Student: The target is the sulfur relay protein TusB/DsrH from Alcanivoracaceae.

Target sequence: MSTLHLVAFSPSRTDLLAQVAACLGENDEVVLLEAGVFIAGNAAACATFTGTRCYVLQDETVLAADGMAAIDWATLIALTESHPRCLSWWP

Starting nanobody: QVQLVESGGGLVQAGGSLRLSCAASGYDDDRLIVGWFRQAPGKEREGVAAMLAGGRRTLYADSVKGRFTISRDKGKNTVYLQMDSLKPEDTATYYCAAVSAGYLGISTTQWGQGTQVTVSS

Tutor: Every structure and binding effect here is a model's prediction, untested by experiment.

Student: Numbering each chain sequentially, what does p.Ser107Val + p.Thr109Ile do to the nanobody?

Tutor: It is predicted to be severely damaging. In the template, our best design so far, these CDR3 side chains hydrogen-bond to the target's Ser88 and Thr80, respectively. The replacements lack the hydroxyls for that, but no reliable pose emerges to confirm the cause.

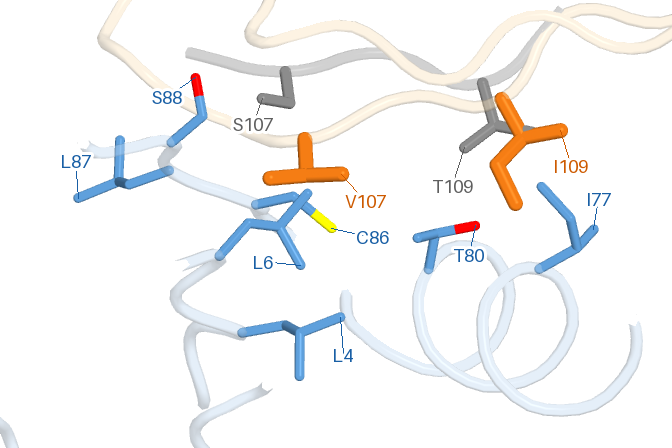
p.Ser107Val + p.Thr109Ile overlaid on the earlier pose near the target's Thr80 and Ser88, with old side chains gray, new ones orange and target residues blue. These views use one predicted model apiece and draw its polar contacts as dashes; only those that persist from model to model count as bonds in the text.

Student: What about p.Gly35Leu + p.Ala53Leu + p.Ser107Ala?

Tutor: The prediction is again severely damaging, with no dependable pose. Gly35 in CDR1 grazes the target's Trp73, while Ala53 in CDR2 lies against its Glu34 and Trp90. Leucines might crowd these spots, though any of the changes could be responsible.

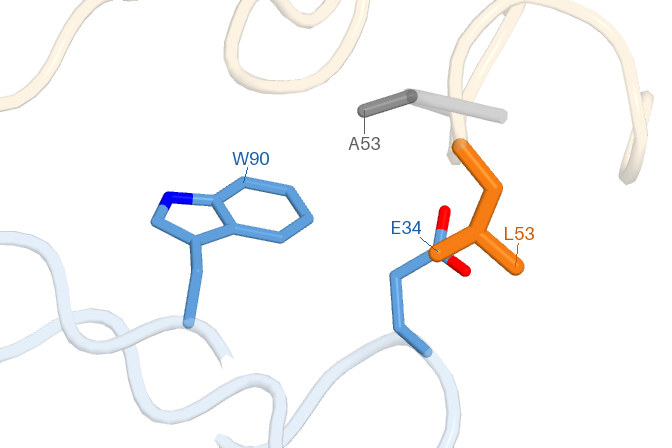
p.Ala53Leu overlaid on the earlier pose beside the target's Glu34 and Trp90.

Student: And p.Ile33Met + p.Ala97Leu + p.Ser107Gly?

Tutor: This too is predicted to be severely damaging. Ile33 rests on the target's Leu33 and Trp73, and Ala97 skims Trp73. Longer side chains may fit poorly there, and glycine may loosen CDR3, but the placement is too uncertain to tell.

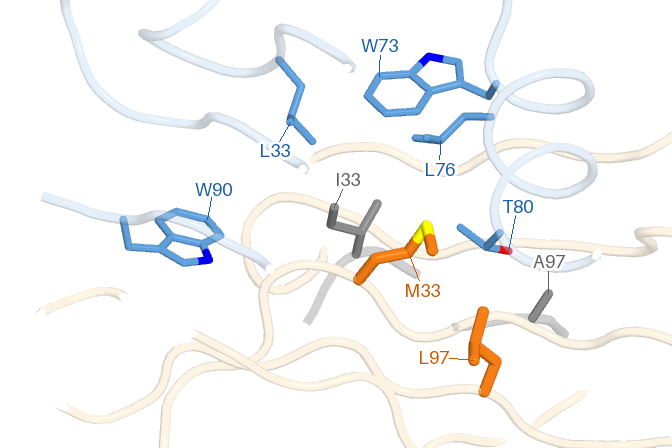
p.Ile33Met + p.Ala97Leu near the target's Leu33 and Trp73.

Student: How does p.Arg56Ser + p.Arg57Trp + p.Thr109Pro fare?

Tutor: It is predicted to be damaging. Ser56 and Trp57 hydrogen-bond to the target's Glu34, but Arg57's salt bridge to its Asp59 disappears. Pro109 cannot hydrogen-bond to the target's Thr80, and CDR3 loses backbone pairing with its Cys86 and Ser88. Those losses probably outweigh the gains.

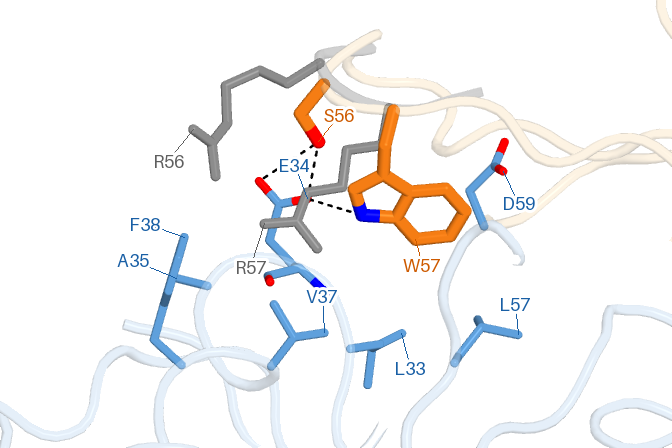
p.Arg56Ser + p.Arg57Trp around the target's Glu34 and Asp59.

Student: Next is p.Leu52Ile + p.Arg57His + p.Leu59Asp.

Tutor: Severely damaging is the prediction, and no credible pose remains. These CDR2 positions cover the target's Glu34, Leu57 and Asp59. Removing arginine and adding aspartate beside that acidic patch plausibly turns attraction into repulsion.

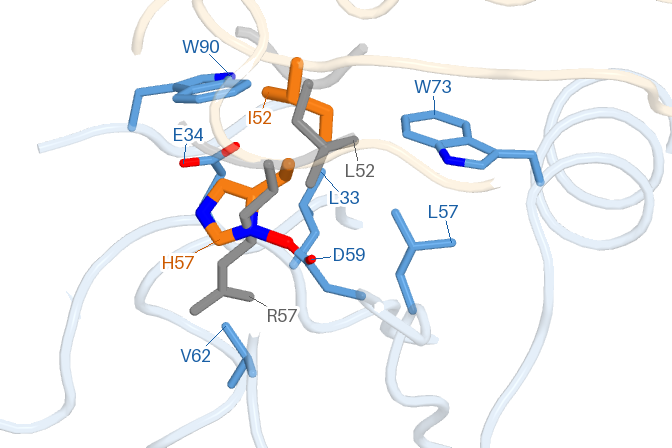
p.Leu52Ile + p.Arg57His near the target's Glu34, Leu57 and Asp59.

Student: What happens with p.Ala101Gln + p.Ile106Glu + p.Ser107Ala?

Tutor: This mutant is predicted to be advantageous and becomes the template. Position 106 exchanges packing on the target's Leu87 for a salt bridge with its Arg85, a possible source of the gain. Gln101, like the alanine before it, only brushes the target. Ala107 gives up the bond to the target's Ser88 but keeps backbone pairing with Cys86, so that hydroxyl appears dispensable.

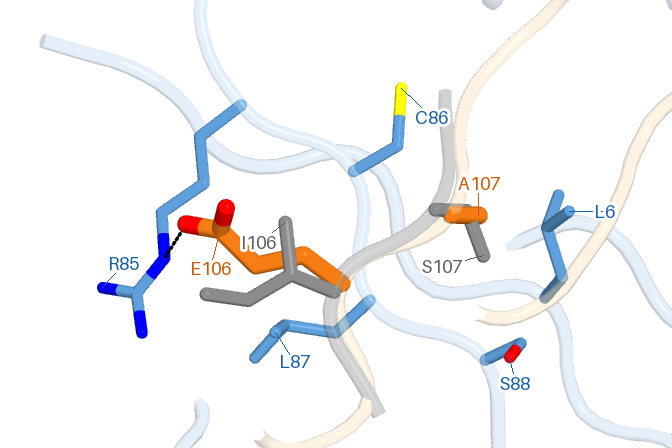
p.Ile106Glu + p.Ser107Ala alongside the target's Arg85, Cys86 and Leu87.

Student: And p.Gly54Leu + p.Gly55Ser?

Tutor: The pair is predicted to be advantageous and is carried forward. Neither CDR2 glycine had a lasting contact. Now Leu54 lies against the target's Trp90 and Pro91, while the backbone at these positions and Ser55's hydroxyl hydrogen-bond to its Glu34. The loop seems to supply nonpolar cover for the rings and donors for the carboxylate.

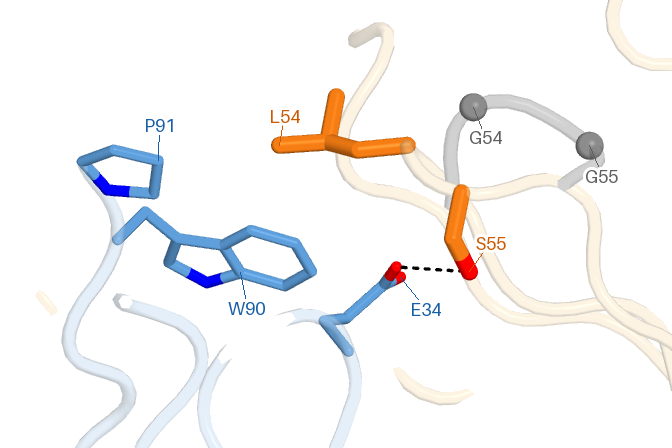
p.Gly54Leu + p.Gly55Ser with the target's Glu34, Trp90 and Pro91.

Student: What does p.Ala97Gln + p.Glu106Leu do?

Tutor: It is predicted to be severely damaging. Gln97 hydrogen-bonds to the target's Trp73, but framework Trp36 loses its backbone bond to that residue, suggesting crowding. Leu106 packs against the target's Arg85 and Leu87 without a complementary charge. Glu106 only grazes Arg85 in this template, however, so a lost salt bridge is a doubtful explanation.

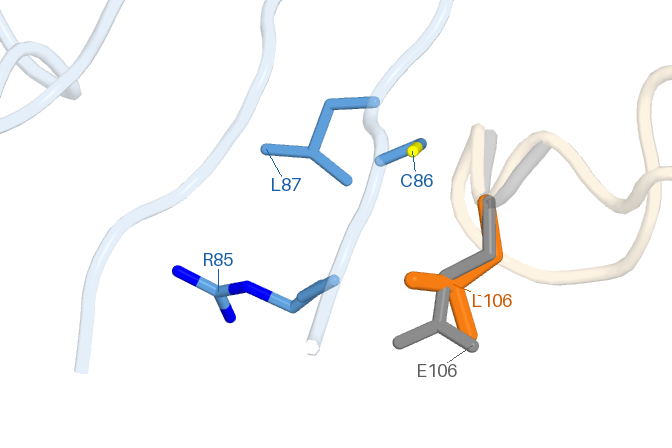
p.Glu106Leu beside the target's Arg85 and Leu87.

Student: How about p.Leu52Ile + p.Leu54Gly + p.Glu106Arg?

Tutor: The model predicts a severely damaging effect. Ile52 reaches the target's Trp90, but Gly54 abandons Glu34, Trp90 and Pro91, and neighboring Ala53 lets go too. Arg106 also puts a positive charge beside the target's Arg85. Lost packing and repulsion may both contribute.

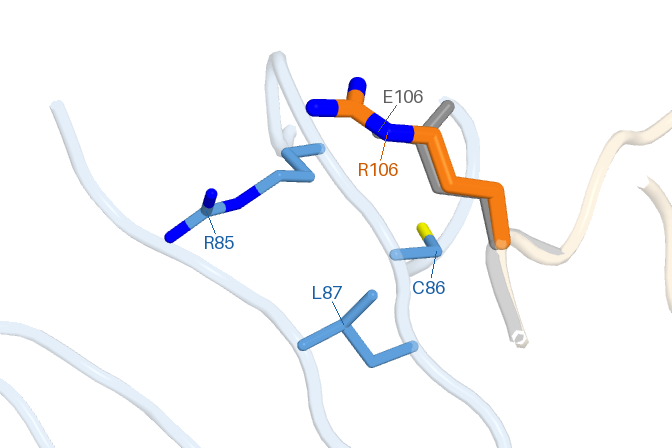
p.Glu106Arg next to the target's Arg85.

Student: Then p.Arg31Ile + p.Leu32Ile + p.Arg56Gly?

Tutor: That combination is predicted to be advantageous, giving a new template. In CDR1, position 31 eases off the target's Trp90 and the previously unengaged position 32 takes over, while Ile33 gains the target's Leu76. Position 56 has no stable contact either way. Better nonpolar fit may help, but no change can be credited alone.

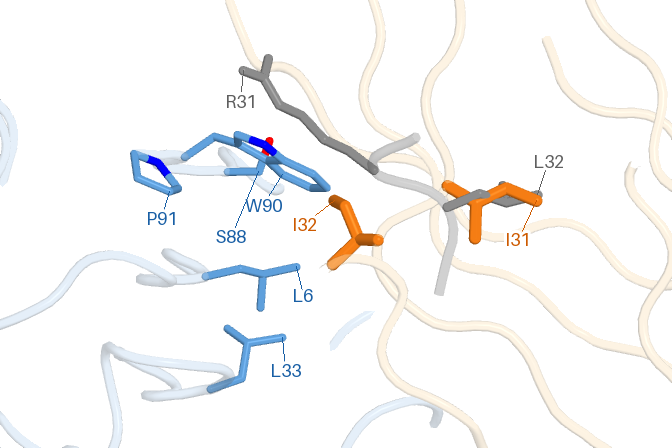
p.Arg31Ile + p.Leu32Ile near the target's Trp90.

Student: What of p.Ile31Thr + p.Ala53Ile + p.Leu59Phe?

Tutor: It is predicted to be damaging. Thr31 drifts off the target's Trp90, and Ile53 loses alanine's backbone bond to its Glu34. Phe59 leaves the target's Gln58 and Asp59 for Trp73, which loses contact with our Ile33 and Trp36. The added ring may disturb how Trp73 sits.

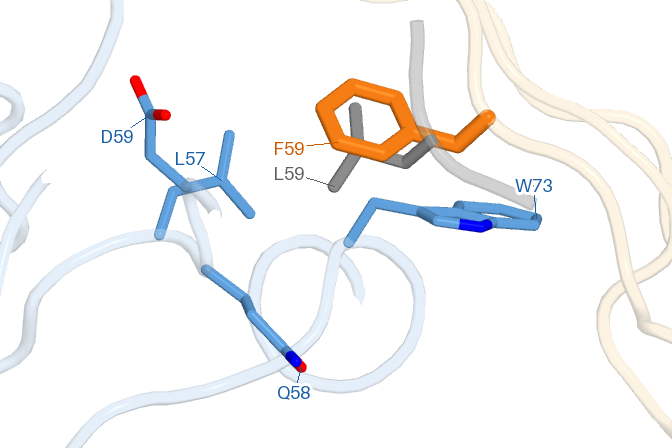
p.Leu59Phe among the target's Leu57, Gln58, Asp59 and Trp73.

Student: And p.Gly35Val + p.Ser55Arg + p.Leu59Tyr?

Tutor: Here the prediction is severely damaging. Val35 and Tyr59 press on the target's Trp73, while our Ile33, Trp36 and Phe37 lose it, as though pushed away. Tyr59 adds a bond to the target's Gln58 backbone, but Arg55, despite its charge, fails to replace serine's bonds to Glu34.

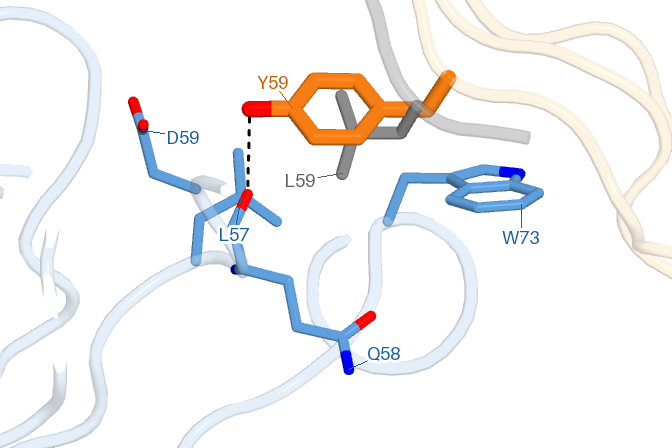
p.Leu59Tyr near the target's Gln58 and Trp73.

Student: What comes of p.Ile31Pro + p.Ala97Gly + p.Leu104Ser?

Tutor: These changes are predicted to be damaging. Ala97 nestles against the target's Trp73 in this template, and glycine gives up most of that contact, perhaps leaving a gap. Pro31 still skims the target's Trp90, while Ser104 loses a faint contact with its Leu87.

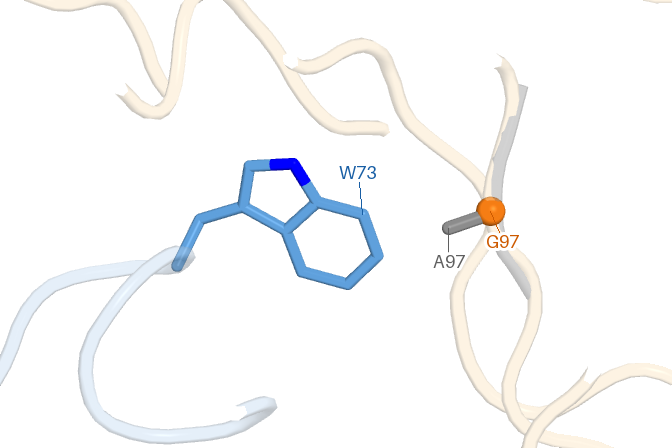
p.Ala97Gly beside the target's Trp73.

Student: How does p.Ile32Ser + p.Ser55Leu compare?

Tutor: It is also predicted to be damaging. Ser32 hydrogen-bonds to the target's Trp90 but offers less nonpolar surface. Leu55 keeps the backbone bond to the target's Glu34 and loses the hydroxyl's. Each site may prefer its earlier chemistry.

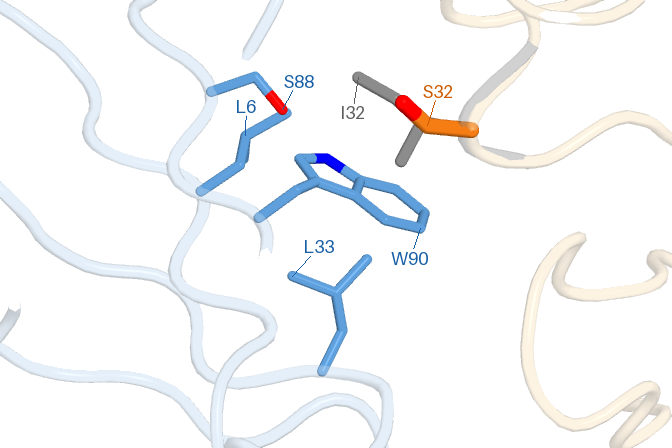
p.Ile32Ser near the target's Trp90.

Student: Consider p.Gly35Ala + p.Leu52Ile + p.Arg57Phe.

Tutor: This mutant is predicted to be severely damaging. Phe57 still touches the target's Asp59 but forfeits arginine's salt bridge and its hydrogen bonds to Glu34 and Thr61. Ile52 retains only the target's Glu34. Ala35 meets the target's Trp73, and backbone bonds from our Trp36 and Ala49 vanish, hinting that even a methyl is too much.

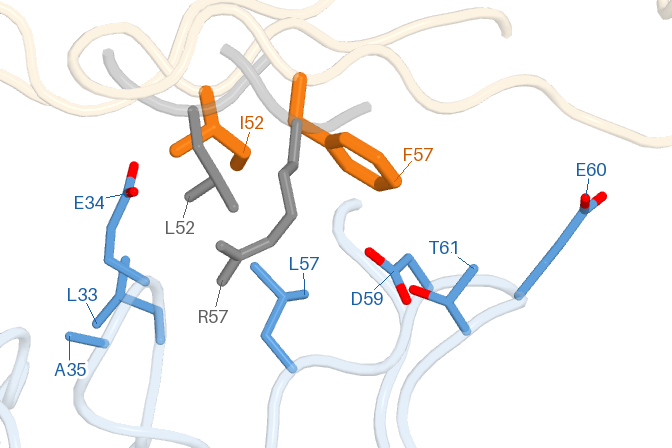
p.Leu52Ile + p.Arg57Phe near the target's Glu34, Asp59 and Thr61.

Student: And p.Ser55Gly + p.Leu104Val + p.Gly105Asp?

Tutor: The predicted effect is damaging. Gly55 releases the target's Glu34, Val104 no longer reaches its Leu87, and Asp105 loses glycine's backbone bonds to its Ser88. That pairing may need a shape that glycine adopts most easily.

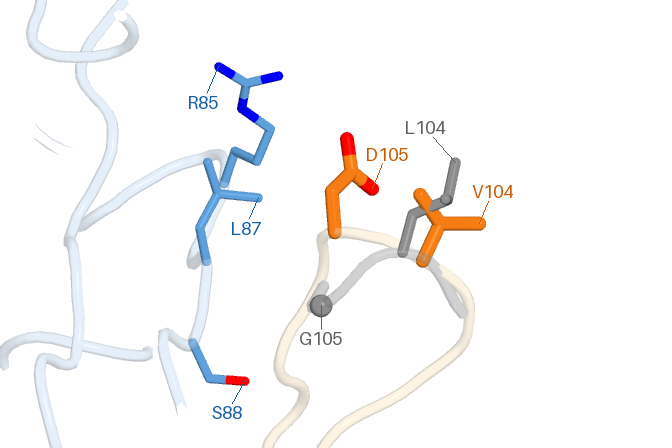
p.Leu104Val + p.Gly105Asp by the target's Leu87 and Ser88.

Student: What about p.Thr58Pro + p.Gln101Thr + p.Leu104Arg?

Tutor: It is predicted to be tolerated, with no clear difference, so the template stays. Thr101 preserves glutamine's hydrogen bond to the target's Ser88, and Arg104 skims its Leu87 as leucine did. Pro58 drops threonine's bonds to the target's Glu60, and the contacts don't explain why that costs so little.

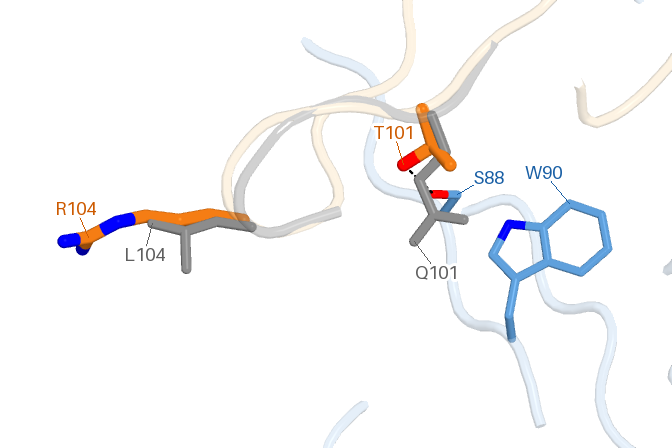
p.Gln101Thr + p.Leu104Arg near the target's Ser88 and Trp90.

Student: How does p.Ile32Met + p.Gly35Ala + p.Leu104Tyr do?

Tutor: Damaging, the model predicts. Met32 extends beyond the target's Trp90 to Leu6 and Ser88, while Tyr104 finds no stable partner. Ala35 again meets the target's Trp73 as our Ile33 and Trp36 lose it, which strengthens the suspicion of crowding.

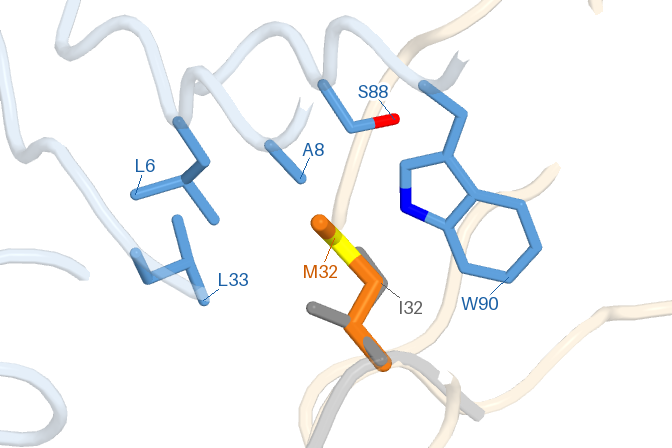
p.Ile32Met among the target's Leu6, Ser88 and Trp90.

Student: And p.Val99Thr + p.Gly105Arg?

Tutor: The pair is predicted to be severely damaging, and the nanobody shifts position. Thr99 leaves light contacts with the target's Leu6, Ile77 and Thr80 for its Ala40. Arg105 loses backbone pairing with the target's Ser88 and ends up near Thr50 and Gly51, and the hold on Trp73 weakens. This again suggests that position 105 needs glycine.

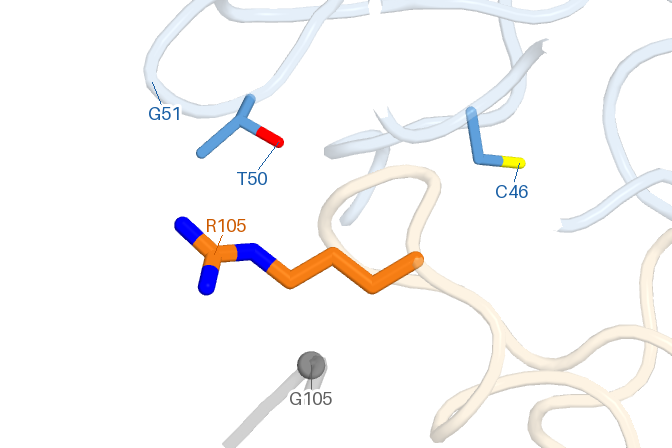
p.Gly105Arg near the target's Thr50 and Gly51, with the earlier nanobody overlaid on the new pose.

Student: Which design comes out best overall?

Tutor: The template carrying p.Arg31Ile + p.Leu32Ile + p.Gly54Leu + p.Gly55Ser + p.Arg56Gly + p.Ala101Gln + p.Ile106Glu + p.Ser107Ala. It is predicted to be far better than the start, with a confidently modelled interface.

Final sequence: QVQLVESGGGLVQAGGSLRLSCAASGYDDDIIIVGWFRQAPGKEREGVAAMLALSGRTLYADSVKGRFTISRDKGKNTVYLQMDSLKPEDTATYYCAAVSQGYLGEATTQWGQGTQVTVSS

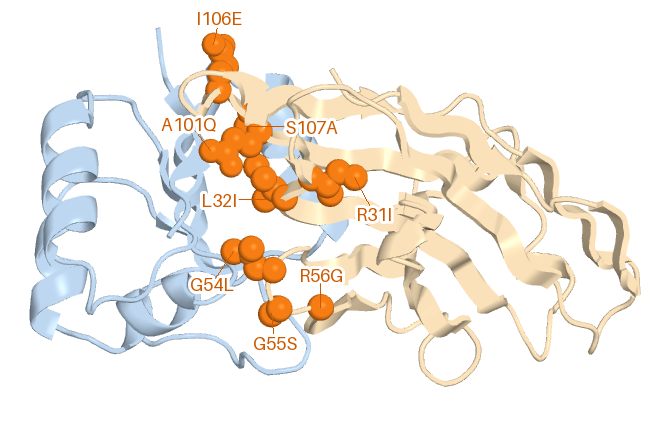
The final complex, with the target pale blue, the nanobody pale orange and side chains differing from the start as orange spheres.

Student: So what does this target want from a binder?

Tutor: The predictions favor a snug seat for the target's Trp73 and Ile77: nonpolar Ile33, Phe37 and Trp111, with small Gly35, Ala50 and Ala97 leaving room. The target's Trp90 suits aliphatic cover from Ile32 and Leu54. Its acidic Glu34 and Asp59 suit Ser55, Arg57 and the CDR2 backbone, flanked by Leu52 and Leu59. Its Cys86 to Ser88 strand pairs with Gly105 and Ala107, while Thr109 supplies a hydroxyl for its Thr80.

The predictions disfavor added bulk at nanobody positions 35, 53 and 97, aromatics or an acid at 59, a positive charge at 106, and replacing Leu52, Ser55, Arg57 or Gly105. Since every mutant combines changes, these single-position preferences remain inferences.